Antibody mutations against a CRM domain

Target, a CRM domain-containing protein from Betaproteobacteria: MTRVLSPALRRDLKARAHGLEPVAWIGDSGLSDALIAEVERALAAHELIKVRAASLGREARETAMAEICERCAAQPVQRIGKVLVIYRKKPEPKKAGPR

Starting antibody Fv, with VH and VL each numbered sequentially: VH: DVQLQESGPSLVKPSQTLSLTCSVTGDSVTSSARSWIRKFPGNRLEYMGYVYSSGNIYYNPSLKSRISITRDTSKNQYYLDLNSVTTEDTATYYCANNSDGYWGQGTLVTVSA VL: DIVLTQSPATLSVTPGNSVSLSCRASQSVKIRLHWYQQKSHESPRLLIKFTDELQSGIPSRFSGSGSGTDFTLSINSVETEDFGMYFCQQYFSEPYTFGGGTKLEIK

The predicted pose of the binder on its target:
Amino acid sequence: MTRVLSPALRRDLKARAHGLEPVAWIGDSGLSDALIAEVERALAAHELIKVRAASLGREARETAMAEICERCAAQPVQRIGKVLVIYRKKPEPKKAGPR
Amino acid sequence: DVQLQESGPSLVKPSQTLSLTCSVTGDSVTSSARSWIRKFPGNRLEYMGYVYSSGNIYYNPSLKSRISITRDTSKNQYYLDLNSVTTEDTATYYCANNSDGYWGQGTLVTVSA
Amino acid sequence: DIVLTQSPATLSVTPGNSVSLSCRASQSVKIRLHWYQQKSHESPRLLIKFTDELQSGIPSRFSGSGSGTDFTLSINSVETEDFGMYFCQQYFSEPYTFGGGTKLEIK
Repeated sequence: MTRVLSPALRRDLKARAHGLEPVAWIGDSGLSDALIAEVERALAAHELIKVRAASLGREARETAMAEICERCAAQPVQRIGKVLVIYRKKPEPKKAGPR
Repeated sequence: DVQLQESGPSLVKPSQTLSLTCSVTGDSVTSSARSWIRKFPGNRLEYMGYVYSSGNIYYNPSLKSRISITRDTSKNQYYLDLNSVTTEDTATYYCANNSDGYWGQGTLVTVSA
Repeated sequence: DIVLTQSPATLSVTPGNSVSLSCRASQSVKIRLHWYQQKSHESPRLLIKFTDELQSGIPSRFSGSGSGTDFTLSINSVETEDFGMYFCQQYFSEPYTFGGGTKLEIK
């Protein structure tokens, strides 16, 4: 289950993603639990990330993006060749104080 | 337009295998993760397992040795097999689309001698 | 497994009044908490995903709030079609789990 991106936010994220370097790579093991954990950590740290999927064919890249986004509660932004661009907004810090 | 429909037996004897089919119309069975969920008497709900778009599968550990989920993309269906059932497996069984939270109508399966 | 505890088990309300339903998790699920409605002889219907994201076609009198372990479903000015069962569900850690439900009934 994933959140939906507005068209305006998607456009902004595409622009922000332009200069980013990939932070995770889908290897010969595909969508292993280790990869998902790595993507989870990267999303928690950076919100907007690139995942390189050079080992996968076109259809496999499409299904990989869907699975990653579902498992990580992330939103698909764009596929650029063999690179998957995904986003998950970090929780806003809660204001100090009560209940 | 998108529909999920469970089908299979309504009565199964203890120790047998419960087999159910989910027929998907208006959408591809591979477009999202597809799950099996059951509701016991008394309103307790349990996620049994799901198959991701890629074909990767998750089984609830409580059912791991007894459950099998498969799919047939050419028929646009996915399936549940639950082995060695007991009366504690009596429940309403649902198929569901994980991405939008849409559920089929459900089918009551009673396990009884 | 993450246990979700819903309270009250039953909530009687006169149509037009407002109610709040509670869901508490045994450990943090961050914001990955969803709410379902199930009426008699129907399948569950998703109302709210990710704590506060109202689904298309759901009346605006429904709203959700919370984070971490404490979550609330609010219904402003309950209507007669709102009576039924309400379940919370976490989508944070496998196996995904449901609360025991709150029955909303006419007073």

All structures and binding outcomes here are computed predictions, not measurements.

Problem. The template, meaning the best design so far, is initially the starting antibody. What does mutating VH serine 54 to tyrosine, in CDR-H2, do?

Solution. Predicted affinity falls. Neither version has a reliably modelled position on the target, so contacts cannot explain it.

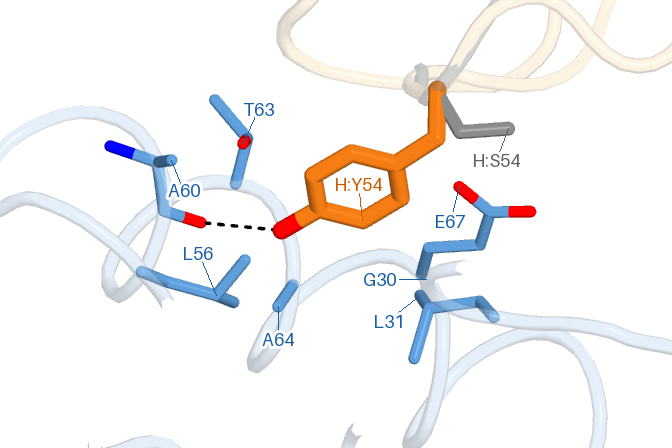
VH serine 54 to tyrosine near target Leu31, Thr63 and Glu67, old binder overlaid on the new pose, with the old side chain gray, the new orange and target residues blue. In every panel, a dashed line is a polar contact in that particular model; the description keeps to bonds found in a majority of the models.

Problem. How does VL arginine 32 to tyrosine, in CDR-L1, fare?

Solution. Predicted affinity falls here too. A positive charge gives way to an aromatic ring, but docking stays too uncertain to say why that hurts.

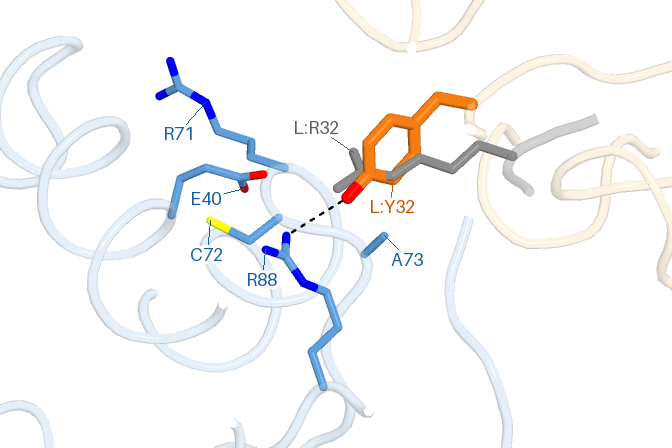
VL arginine 32 to tyrosine, with target Glu40, Arg71 and Ala73.

Problem. What about VL phenylalanine 50 to lysine, in CDR-L2?

Solution. The mutation lowers predicted affinity. With no settled pose before or after, the cause is unknown, and the template is unchanged.

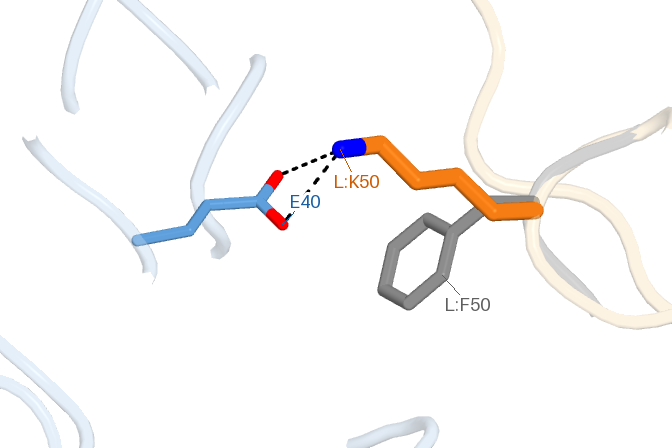
VL phenylalanine 50 to lysine near target Glu40, old binder overlaid on the new pose.

Problem. What follows from VL isoleucine 31 to aspartate, in CDR-L1?

Solution. Predicted affinity rises, and this becomes the template. A credible pose emerges, with Asp31 forming a salt bridge to target Arg3. That charge pairing, impossible for isoleucine, plausibly anchors the antibody at the target's N-terminus.

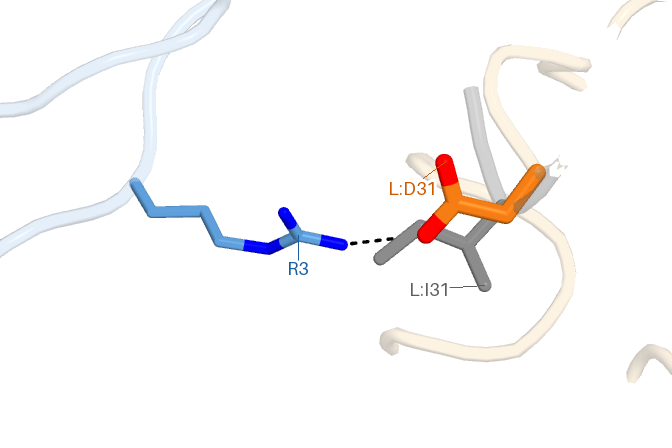
VL isoleucine 31 to aspartate, with target Arg3.

Problem. How does VH serine 53 to asparagine, in CDR-H2, compare?

Solution. Predicted affinity falls sharply. Ser53 rests against Thr63 in a target helix, whereas the mutant cannot be placed reliably. The larger amide may not fit so close to the helix.

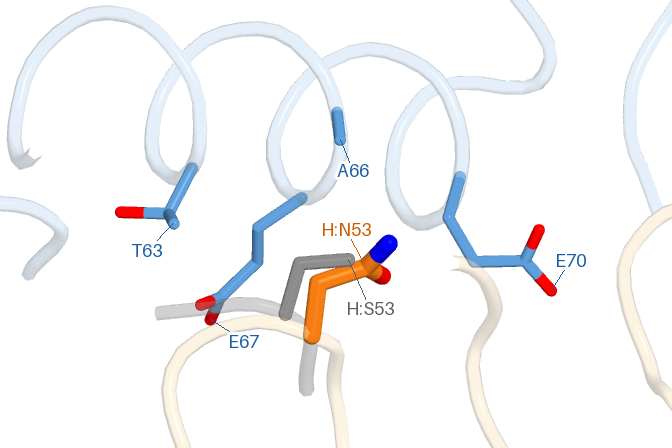
VH serine 53 to asparagine, with target Thr63, Ala66, Glu67 and Glu70.

Problem. The next trial takes VH serine 99 to phenylalanine, in CDR-H3. What happens?

Solution. There is a large fall in predicted affinity. Ser99 hydrogen bonds to target Glu70 and, through its backbone, to target Thr2. Phenylalanine lacks the hydroxyl and probably crowds this polar spot, and the pose becomes uncertain.

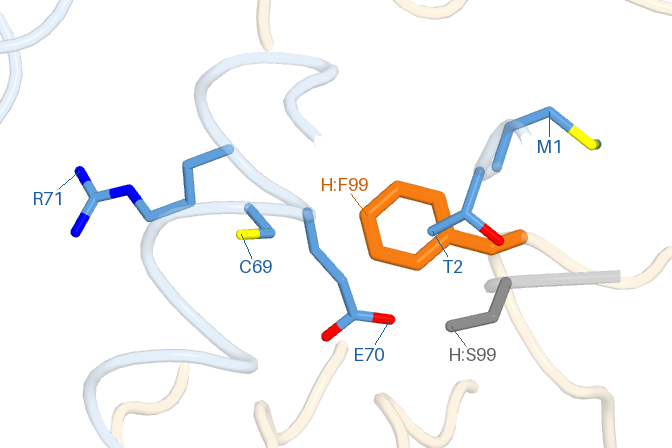
VH serine 99 to phenylalanine, overlaid on the earlier pose, with target Met1, Thr2 and Glu70.

Problem. What is the effect of VL tyrosine 91 to isoleucine, in CDR-L3?

Solution. Predicted affinity falls steeply. Tyr91 lies against target Met1, but with isoleucine no dependable pose remains. A purely hydrophobic side chain may suit this position poorly, even beside methionine.

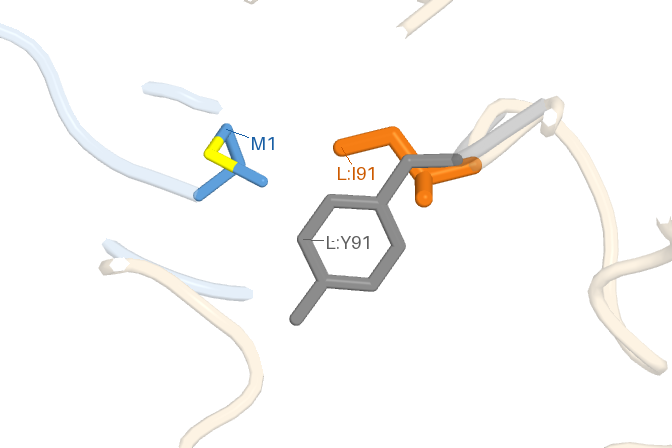
VL tyrosine 91 to isoleucine, overlaid on the earlier pose, with target Met1.

Problem. Where does VH asparagine 56 to arginine, in CDR-H2, lead?

Solution. It leads to a large fall in predicted affinity. Asn56 hydrogen bonds to target Glu67. Arginine could in principle pair with that acid, yet the docking loses definition, perhaps because the side chain is too long or is repelled by target Arg71.

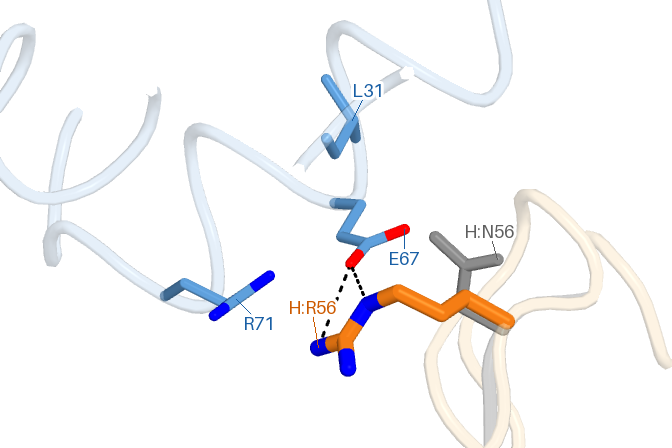
VH asparagine 56 to arginine, with target Leu31, Glu67 and Arg71.

Problem. And VH asparagine 56 to serine?

Solution. Predicted affinity falls, though less severely. The hydrogen bond to target Glu67 dwindles to a glancing contact, suggesting that serine is too short. The template keeps asparagine.

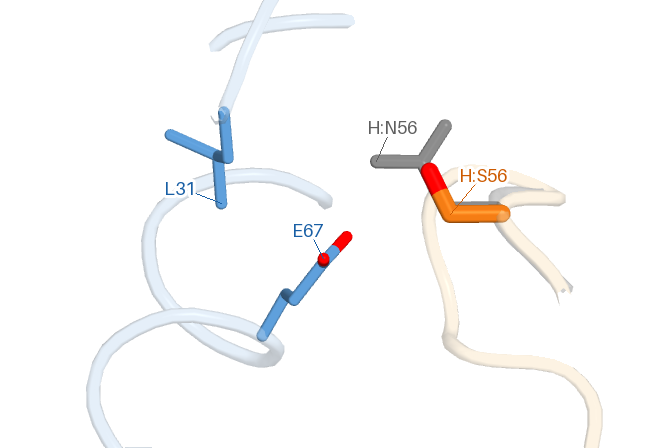
VH asparagine 56 to serine, with target Leu31 and Glu67.

Problem. What does VL tyrosine 91 to asparagine do?

Solution. Predicted affinity rises, and Asn91 joins the template. It only grazes target Met1, where tyrosine made fuller contact, but VL Arg32 gains a hydrogen bond to the backbone of target Arg71. The benefit may be indirect, with a smaller polar residue letting its neighbours settle.

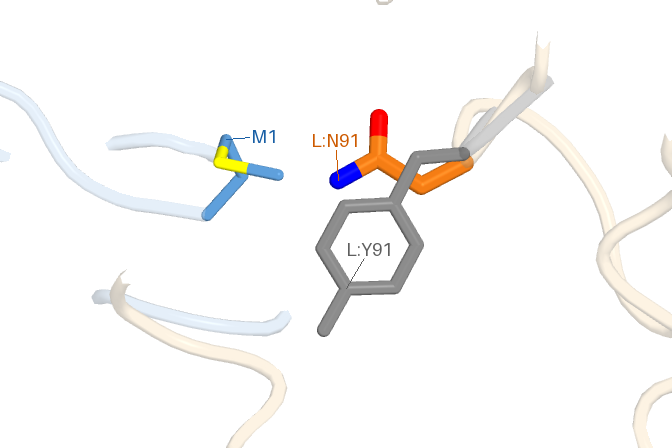
VL tyrosine 91 to asparagine, with target Met1.

Problem. How does VL phenylalanine 50 to proline, in CDR-L2, fare?

Solution. Predicted affinity falls a long way, and the pose becomes unreliable. Phe50 covers target Met1, Thr2, Arg3 and Ala73. Proline cannot supply that broad surface and may also distort the loop.

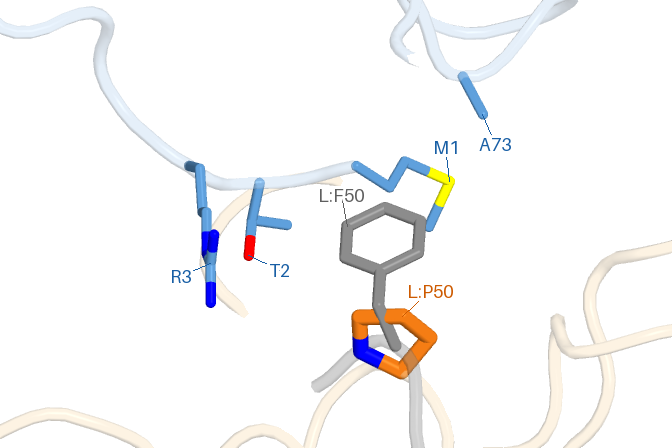
VL phenylalanine 50 to proline, with target Met1, Thr2, Arg3 and Ala73.

Problem. What comes of VL asparagine 91 to phenylalanine?

Solution. A steep fall in predicted affinity follows. Asn91 brushes target Met1, while the mutant has no trustworthy pose. Since isoleucine also fares badly and tyrosine is tolerated, this position seems to favor a polar group, though the contacts do not show why.

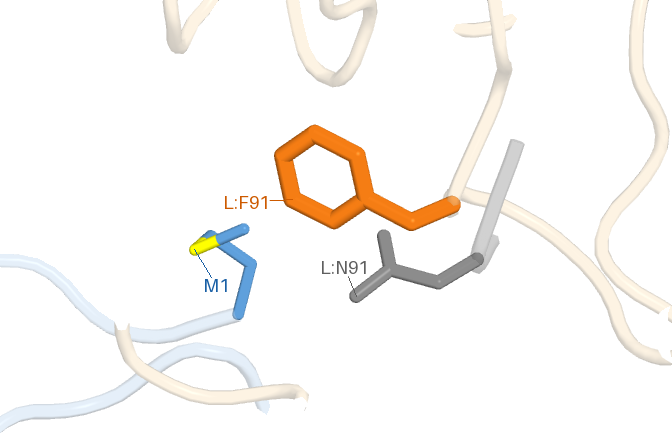
VL asparagine 91 to phenylalanine, with target Met1.

Problem. What does VH serine 54 to tyrosine do in the present template?

Solution. This time predicted affinity rises, and the mutation is kept. Ser54 offers a hydrogen bond to target Glu67. Tyr54 bonds to that residue through its backbone and nestles against target Gly30, Leu31, Leu56, Thr63, Ala64 and Glu67. VH Asn56 also gains a hydrogen bond to the backbone of target Leu31.

The ring appears to fill a largely nonpolar patch between loops and helix. The contrast with the first trial suggests that this pays only once the VL mutations have established the pose.

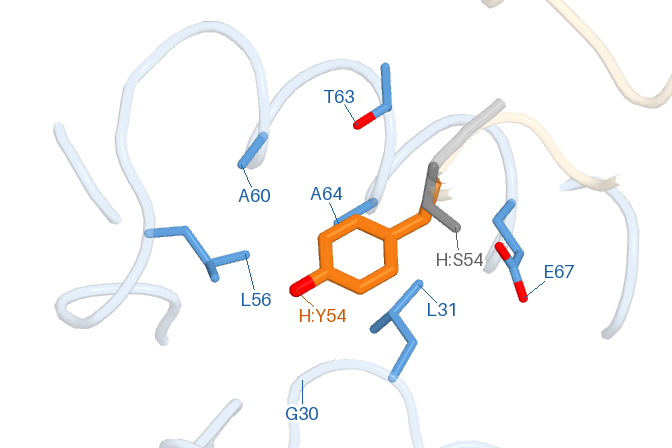
VH serine 54 to tyrosine, with target Gly30, Leu31, Leu56, Thr63, Ala64 and Glu67.

Problem. What about VH serine 53 to alanine?

Solution. Predicted affinity rises, making this the template. Alanine keeps serine's contact with target Thr63. Nearby, VH Ala33 trades a backbone hydrogen bond to target Glu70 for close packing, and VH Tyr52 now meets Glu70 too. Together with the asparagine result, this suggests that a small side chain lets the loop sit snugly.

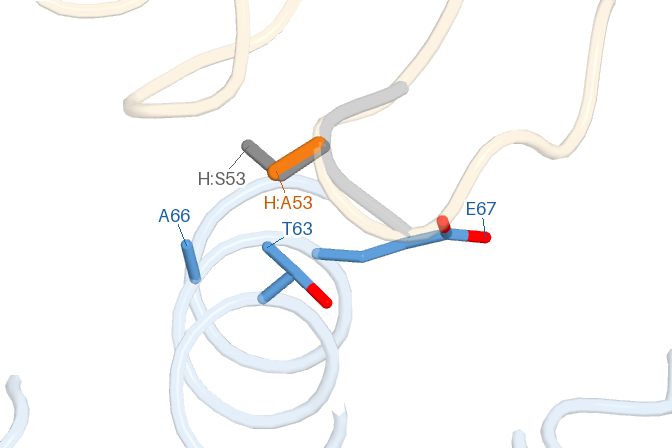
VH serine 53 to alanine, with target Thr63, Ala66 and Glu67.

Problem. What is the effect of VH glycine 55 to phenylalanine, in CDR-H2?

Solution. Predicted affinity falls heavily, with no secure pose left. Gly55 hardly reaches target Glu67, so lost contact explains little. The loop may need a backbone shape that glycine adopts most easily.

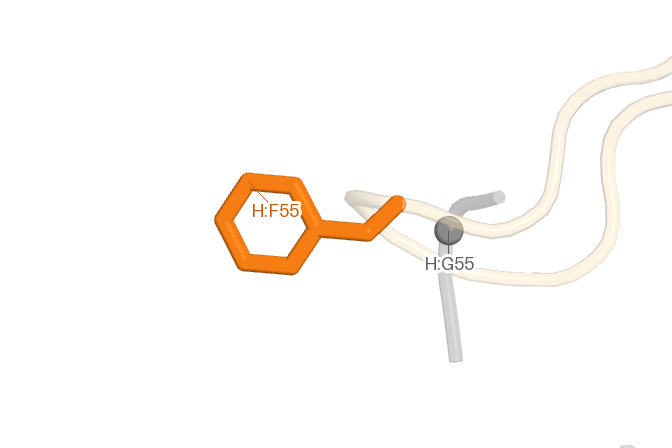
VH glycine 55 to phenylalanine, overlaid on the earlier pose, with no target residue close enough to draw.

The best design carries VH Ala53 and Tyr54 with VL Asp31 and Asn91. It has a confidently modelled interface and far higher predicted affinity than the start.

Final sequence: VH: DVQLQESGPSLVKPSQTLSLTCSVTGDSVTSSARSWIRKFPGNRLEYMGYVYAYGNIYYNPSLKSRISITRDTSKNQYYLDLNSVTTEDTATYYCANNSDGYWGQGTLVTVSA VL: DIVLTQSPATLSVTPGNSVSLSCRASQSVKDRLHWYQQKSHESPRLLIKFTDELQSGIPSRFSGSGSGTDFTLSINSVETEDFGMYFCQQNFSEPYTFGGGTKLEIK

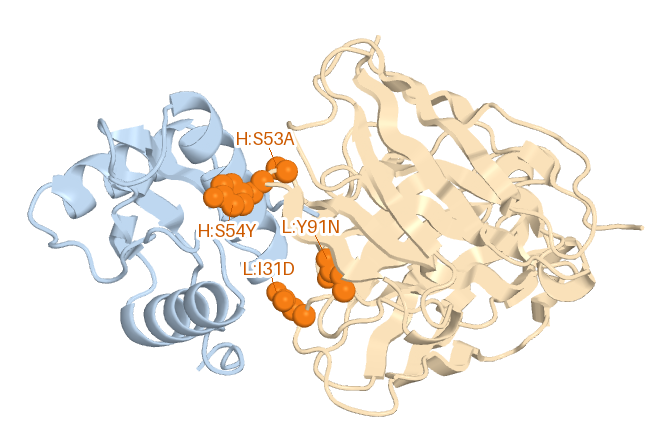
The final complex, target pale blue and binder pale orange, with side chains that differ from the start as orange spheres.

The predictions favor a binder that holds two parts of this target. At the N-terminus, they favor an acid at VL 31 for target Arg3, a broad aromatic at VL 50 and a small polar residue at VL 91. VH Asn98 and Ser99 pair backbone to backbone with target Met1 and Thr2, and Ser99 also reaches target Glu70.

Along the target helix bearing Thr63, Glu67 and Glu70, they favor a tiny side chain at VH 53, tyrosine at VH 54 once the pose is established, glycine at VH 55 and asparagine at VH 56. They disfavor added bulk at VH 53, 55 and 99, arginine or serine at VH 56, proline or lysine at VL 50, and purely hydrophobic residues at VL 91.